# Binder substitutions against an Actinomycetes glycolipid-binding domain-containing protein

Target, a glycolipid-binding domain-containing protein from Actinomycetes (possibly one domain of it): MPRALLWDRMVEVGTDLSLVDLRADLLVARGQVVAAEPVAHACRYTLKTSDGFATDTLTVESEGAGWQREVRLERSGSSWRVTTSEQGKFGSVQLPGIVDPGRLAGVLDVDLEATALTNTLPIRRLGLLGAAPGTAHTVPIAWVRVPSLQVIPVEQTYTVIDEDTIRYSSGSFTADLTVDKDGFVVNYPGFASLIS

Starting design, an 86-residue minibinder: GIIDRLLRYLEEIKRGYEPTEPHEFAFRAYRGLLERFKASGDPEKFLKELKDTEYAATRVHERFGWDPRVVREVYERLAAFFRANS

Folding the sequences together gives this model.
């Protein structure tokens, strides 16, 4: 079922659009973000999951004045291939990608920093929609920073609070996400509010 | 109404701060909240959304290595104004 999800970005200036084809056991998305922080940039991505909402591929392009970066993450079983390209000078000490993709072994989800779309991935993969309050999973995630496109393995915890609220946490950060019946974010307090 | 008064008050507060990038970001965040509330906000939810904005803006300041003190100081003044006038 195709959907267009447009989030109003709140404290950070910009827009977050995802064009999603959601099926019973997988998701395909293309997205576009324009943003002002830390410097003006555009971010585009293509995301594809396999059966059960495990990430198959993520391709991200970021660009700004005089620079462009790209990262492609491809999962094969428990392993990942990460390839990058770059033109121009972004002026960041953070390089795109990851030096040792072996650090992503066993990861099944990506988290693209620019969008609220990717929070839906572990929510659906872990069966959290309709799960009992208190149900919690801590999972490894491939976190993709934007605009640098640095890839970092992190742990994130998703906890069911009630029928439409799931608590997301990573390190000391926590947010109670409001989600719709399909697991798309409706409200990410302070960061994103679904318009459409 | 109360939101228009908060917008004017926010501009008064801003005049006491140097126009640095961290300060401009913080004031844009609170202005964005107030404009959204002016358009369609539920006044009973204002203090919660104000706190959410403070939390999110603090995390952005920390991400960029900025001192988040301005974020807390503006939050406290807007919250106090709202409580006294609603």
């Amino acid at each position: 079922m195709p959907r267009a999800l447009l989030w109003d970005r709140m404290v950070e200036v910009g827009t977050d659009l995802s064009l999603v084809d959601l099926r019973a056991d997988l998701l395909v998305a293309r997205g576009q973000v324009v943003a002002a922080e830390p410097v003006a940039h555009a971010c585009r991505y293509t995301l594809k999951t396999s059966d059960g909402f495990a990430t198959d591929t993520l391709t991200v392009e970021s660009e700004g004045a005089g620079w462009q970066r790209e990262v492609r993450l491809e999962r094969s079983g428990s392993s990942w291939r990460v390839t990058t390209s770059e033109q121009g000078k972004f002026g960041s000490v953070q390089l795109p990608g990851i030096v040792d993709p072996g650090r992503l072994a066993g990861v099944l989800d990506v988290d693209l920093e620019a969008t609220a779309l990717t929070n839906t991935l572990p929510i659906r993969r872990l069966g959290l929609l309709g799960a009992a309050p208190g149900t919690a999973h801590t999972v490894p995630i491939a976190w993709v920073r934007v605009p640098s496109l640095q890839v970092i393995p992190v742990e994130q915890t998703y906890t069911v609070i009630d029928e439409d609220t799931i608590r997301y946490s990573s390190g000391s950060f926590t947010a109670d996400l409001t989600v719709d019946k399909d697991g798309f974010v409706v409200n990410y307090p302070g960061f994103a509010s679904l318009i459409s | 109404g109360i939101i228009d008064r908060l917008l004017r008050y926010l501009e008064e507060i801003k005049r006491g701060y140097e126009p640095t990038e961290p300060h401009e970001f913080a004031f844009r965040a609170y202005r964005g909240l107030l404009e959204r509330f002016k358009a369609s906000g539920d006044p009973e939810k204002f203090l919660k959304e104000l706190k959410d904005t403070e939390y999110a803006a603090t995390r952005v300041h920390e991400r960029f290595g900025w001192d988040p003190r301005v974020v807390r100081e503006v939050y406290e003044r807007l919250a106090a104004f709202f409580r006294a006038n609603s």

The site on the target combines a hydrophobic patch (Met10, Val11, Phe173, Pro189, Gly190, Phe191) with acidic residues (Glu12, Glu37, Glu113). The binder covers it with helices 2 and 3.

All structures and effects here come from a structural model, so treat them as plausible predictions that no experiment has checked. Each trial makes one substitution in the incumbent, the best binder so far, and is compared with it.

## Trial 1: R36I

R36I ranks far worse than the starting design. Binder Arg36, on helix 2, rests against target Met10, and with isoleucine the model cannot place the binder reliably. Arginine's reach or charge may matter here.

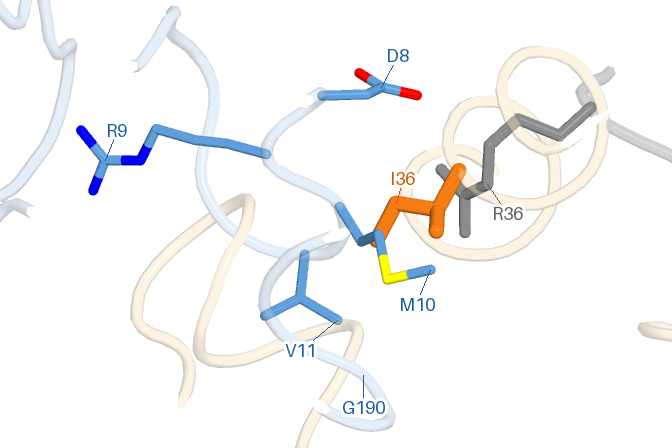
R36I overlaid on the earlier pose, with the old side chain gray, the new one orange and target residues, including Asp8, Met10 and Val11, blue. Each close-up shows one of several predicted models, with close polar atoms joined by dashes; the text goes by what most predictions agree on, which may be fewer bonds.

## Trial 2: D52L

With D52L, the modelled interaction gets much weaker. Binder Asp52, on helix 3, lies against target Pro189. Leucine might seem a natural partner for a proline ring, yet the variant has no dependable binding mode, which that contact alone does not explain.

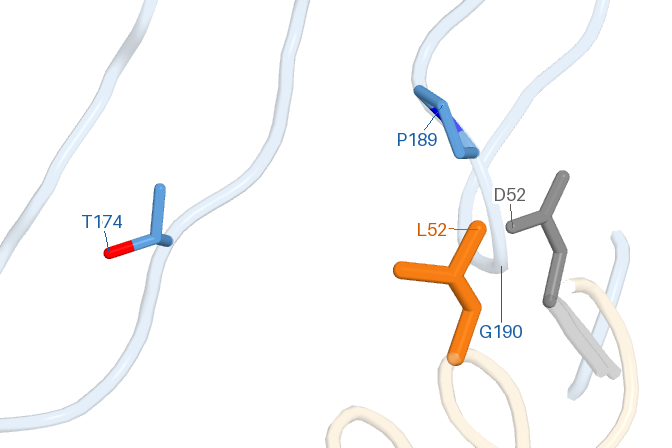
D52L with target Thr174, Pro189 and Gly190.

## Trial 3: R59H

R59H scores above the incumbent and is carried forward. On binder helix 3, Arg59 contacts target Phe173. Histidine keeps that contact and adds target Phe191, which binder Val60 now touches too. A compact ring probably fits this aromatic surface better than a long, charged chain.

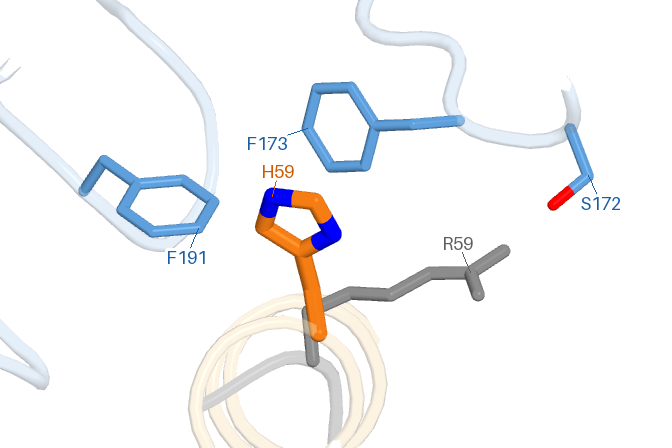
R59H with target Ser172, Phe173 and Phe191.

## Trial 4: R63Y

R63Y is expected to reduce affinity sharply. Binder Arg63, on helix 3, forms salt bridges with target Glu12 and Glu113, while lying against the like-charged target Arg145. Tyrosine leaves the binder's placement uncertain, perhaps because a rigid aromatic ring fits poorly among these charges.

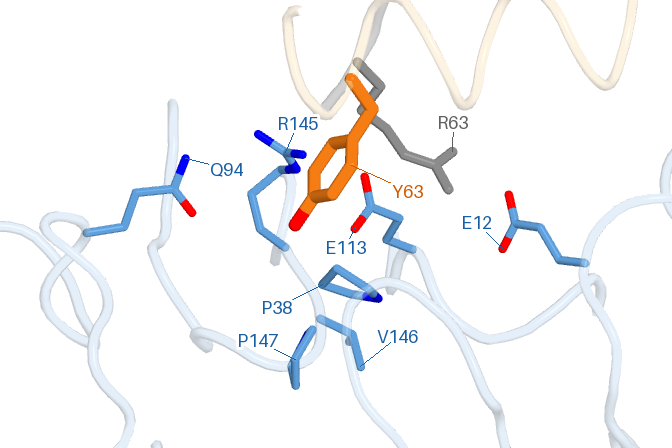
R63Y overlaid on the earlier pose, with target Glu12, Glu113 and Arg145.

## Trial 5: F64R

F64R strengthens the modelled interaction and joins R59H in the incumbent. Binder Phe64, on helix 3, sits against target Glu37 and Pro38. Arginine gives up Glu37, still touches Pro38 and forms a salt bridge with target Glu12. It plausibly suits this spot because its aliphatic stem can pack while its tip pairs with an acid.

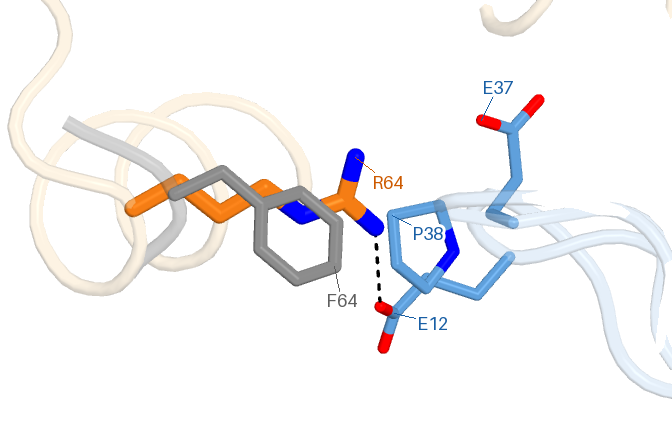
F64R with target Glu12, Glu37 and Pro38.

## Trial 6: R63Q

R63Q ranks about level with the incumbent, so arginine stays. Binder Arg63 at this stage bridges to target Glu12 and Glu113 and leans on target Trp143 and Arg145. Glutamine only grazes Glu113 and Trp143.

Relief of the repulsion from target Arg145 may offset the lost salt bridges. This also suggests that tyrosine's problem in trial 4 is its shape or bulk more than the missing charge.

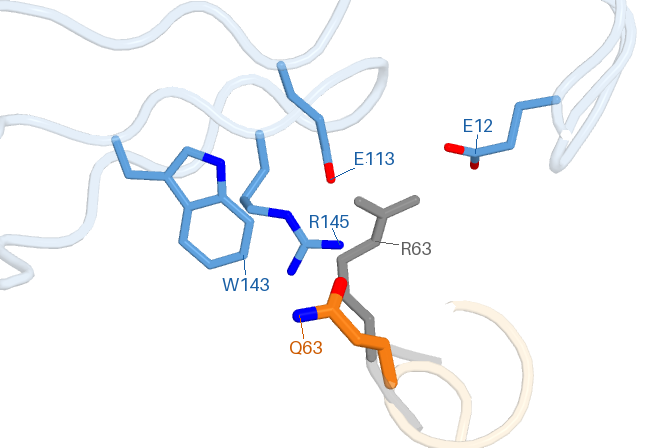
R63Q with target Glu12, Glu113, Trp143 and Arg145.

## Trial 7: R64M

R64M scores below the incumbent and is dropped. Methionine preserves the contact with target Pro38 but loses the salt bridge to target Glu12. Since both side chains are long and flexible, the comparison points to charge as the advantage of binder Arg64.

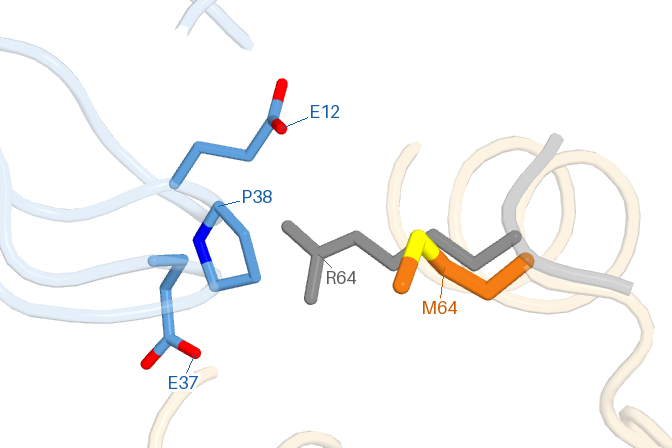
R64M with target Glu12, Glu37 and Pro38.

## Trial 8: D52T

D52T ranks far worse. Where binder Asp52 meets target Pro189, threonine yields no trustworthy complex. A small polar residue thus fares as poorly as leucine, hinting that aspartate's charge or geometry matters.

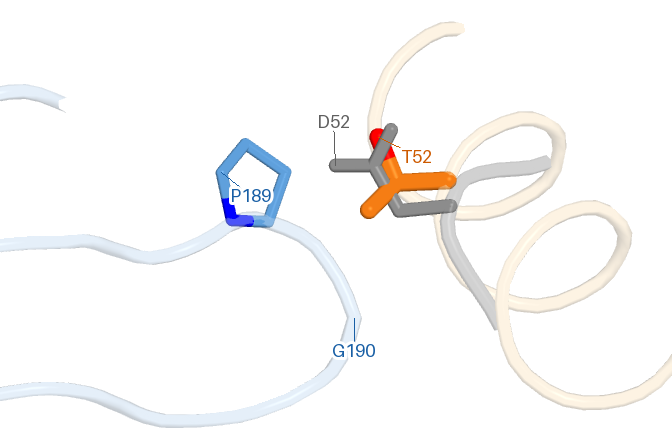
D52T with target Pro189 and Gly190.

## Trial 9: H59Y

H59Y leaves predicted affinity essentially unchanged, and the incumbent keeps histidine. Either ring lies against target Phe173 and Phe191. The gain in trial 3 therefore seems to come from having a flat ring here, with no special need for imidazole.

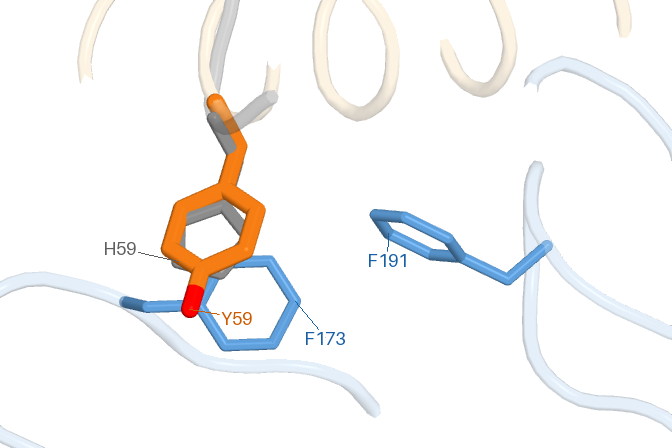
H59Y with target Phe173 and Phe191.

## Trial 10: E21M

After E21M, the design scores far below the incumbent. Binder Glu21, on helix 2, has no consistent contact with the target, yet the methionine variant cannot be positioned with confidence. The interface contacts offer no explanation.

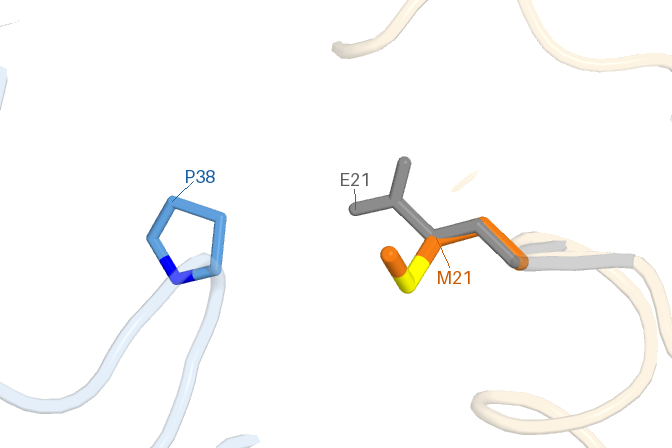
E21M overlaid on the earlier pose, with target Pro38.

## Trial 11: R36G

R36G greatly weakens the modelled interaction. It removes the binder side chain that rests on target Met10, and no reliable arrangement emerges. Glycine can destabilize a helix, but isoleucine's similar result suggests that losing arginine is the shared cause.

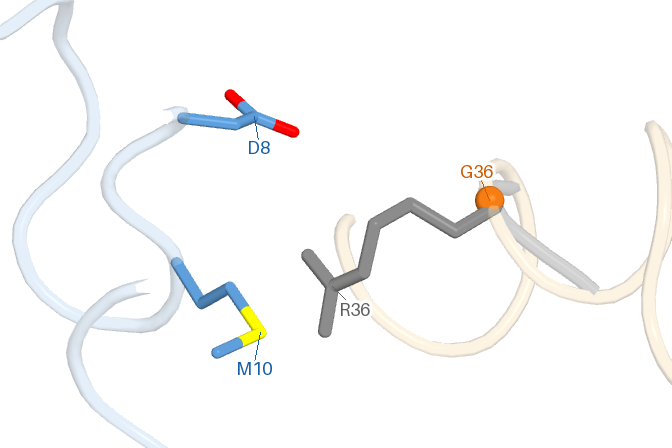
R36G overlaid on the earlier pose, with target Asp8 and Met10.

## Trial 12: V60D

For V60D, a large drop in affinity is expected. Binder Val60, on helix 3, is tucked against target Glu12 and Phe191, and the aspartate variant finds no well-defined position. A carboxylate here would probably be both poorly solvated and repelled by the glutamate.

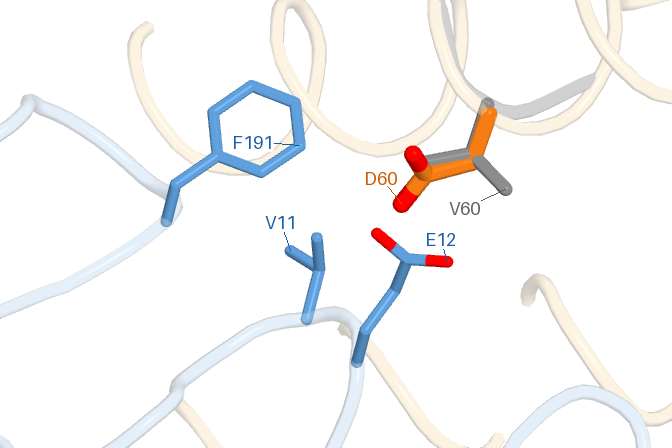
V60D overlaid on the earlier pose, with target Val11, Glu12 and Phe191.

## Trial 13: A56W

A56W scores about the same as the incumbent and is not kept. Binder Ala56, on helix 3, contacts target Val11, Gly190 and Phe191. Tryptophan retains these, reaches target Phe173 and Tyr188, and hydrogen-bonds to target Glu12. Binder Thr53 also comes to touch target Val11.

However, binder Ala29 loses target Val11, and binder His59 and Val60 lose target Phe191. The large ring appears to make its contacts at its neighbours' expense.

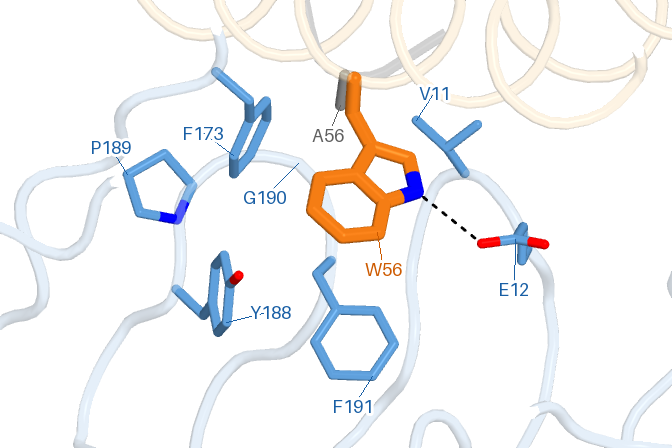
A56W with target Val11, Glu12, Phe173, Tyr188 and Phe191.

## Trial 14: A29W

With A29W, the design ranks much worse. Binder Ala29, on helix 2, sits against target Val11, and tryptophan leaves the binding mode unresolved. There is probably too little room for an indole ring.

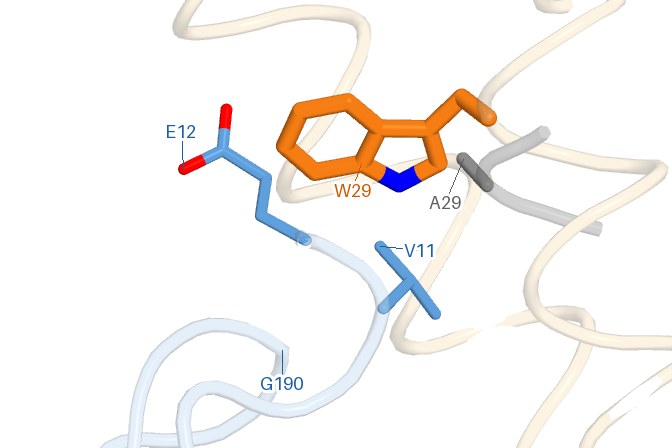
A29W with target Val11, Glu12 and Gly190.

## Trial 15: Y55N

Y55N is expected to enhance affinity and is kept. At this helix 3 position, tyrosine and asparagine both touch target Phe173 and hydrogen-bond to the backbone of target Thr174. Elsewhere, binder Arg63 gains a backbone hydrogen bond with target Arg145, and their positive charges are no longer close. The smaller residue may let the helix settle more favorably, though the local contacts do not account for the gain.

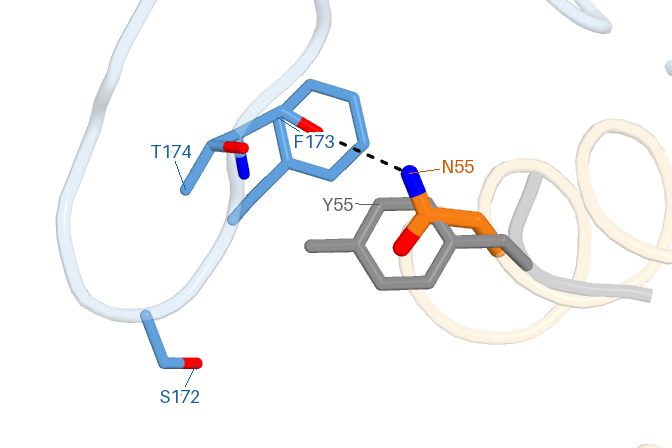
Y55N with target Ser172, Phe173 and Thr174.

## The final design

The overall best design carries R59H, F64R and Y55N. It ranks far better than the start, and its interface is confidently predicted.

Final sequence: GIIDRLLRYLEEIKRGYEPTEPHEFAFRAYRGLLERFKASGDPEKFLKELKDTENAATHVHERRGWDPRVVREVYERLAAFFRANS

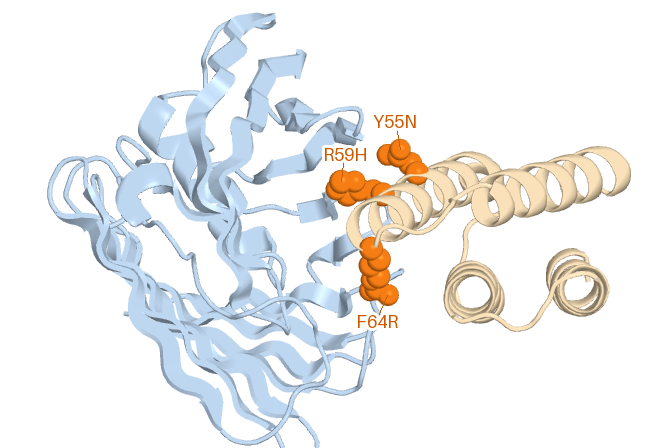
The final complex, with the target pale blue, the binder pale orange and binder Asn55, His59 and Arg64 as orange spheres.

## What this target wants from a binder

Over the hydrophobic patch, the predictions favor a ring (histidine or tyrosine) at binder position 59 against target Phe173 and Phe191, nonpolar valine at 60, and small alanine at 29 against target Val11. Alanine suffices at binder position 56, and asparagine is preferred to tyrosine at 55, where it bonds to the target backbone.

On the acidic side, they favor binder Arg64 paired with target Glu12, while binder position 63 accepts arginine or glutamine. Binder Phe25 and Arg28 both engage target Glu37, but neither is varied.

The predictions also favor retaining binder Glu21, Arg36 and Asp52, however modest their roles look, and avoiding tryptophan at 29, aspartate at 60 and tyrosine at 63.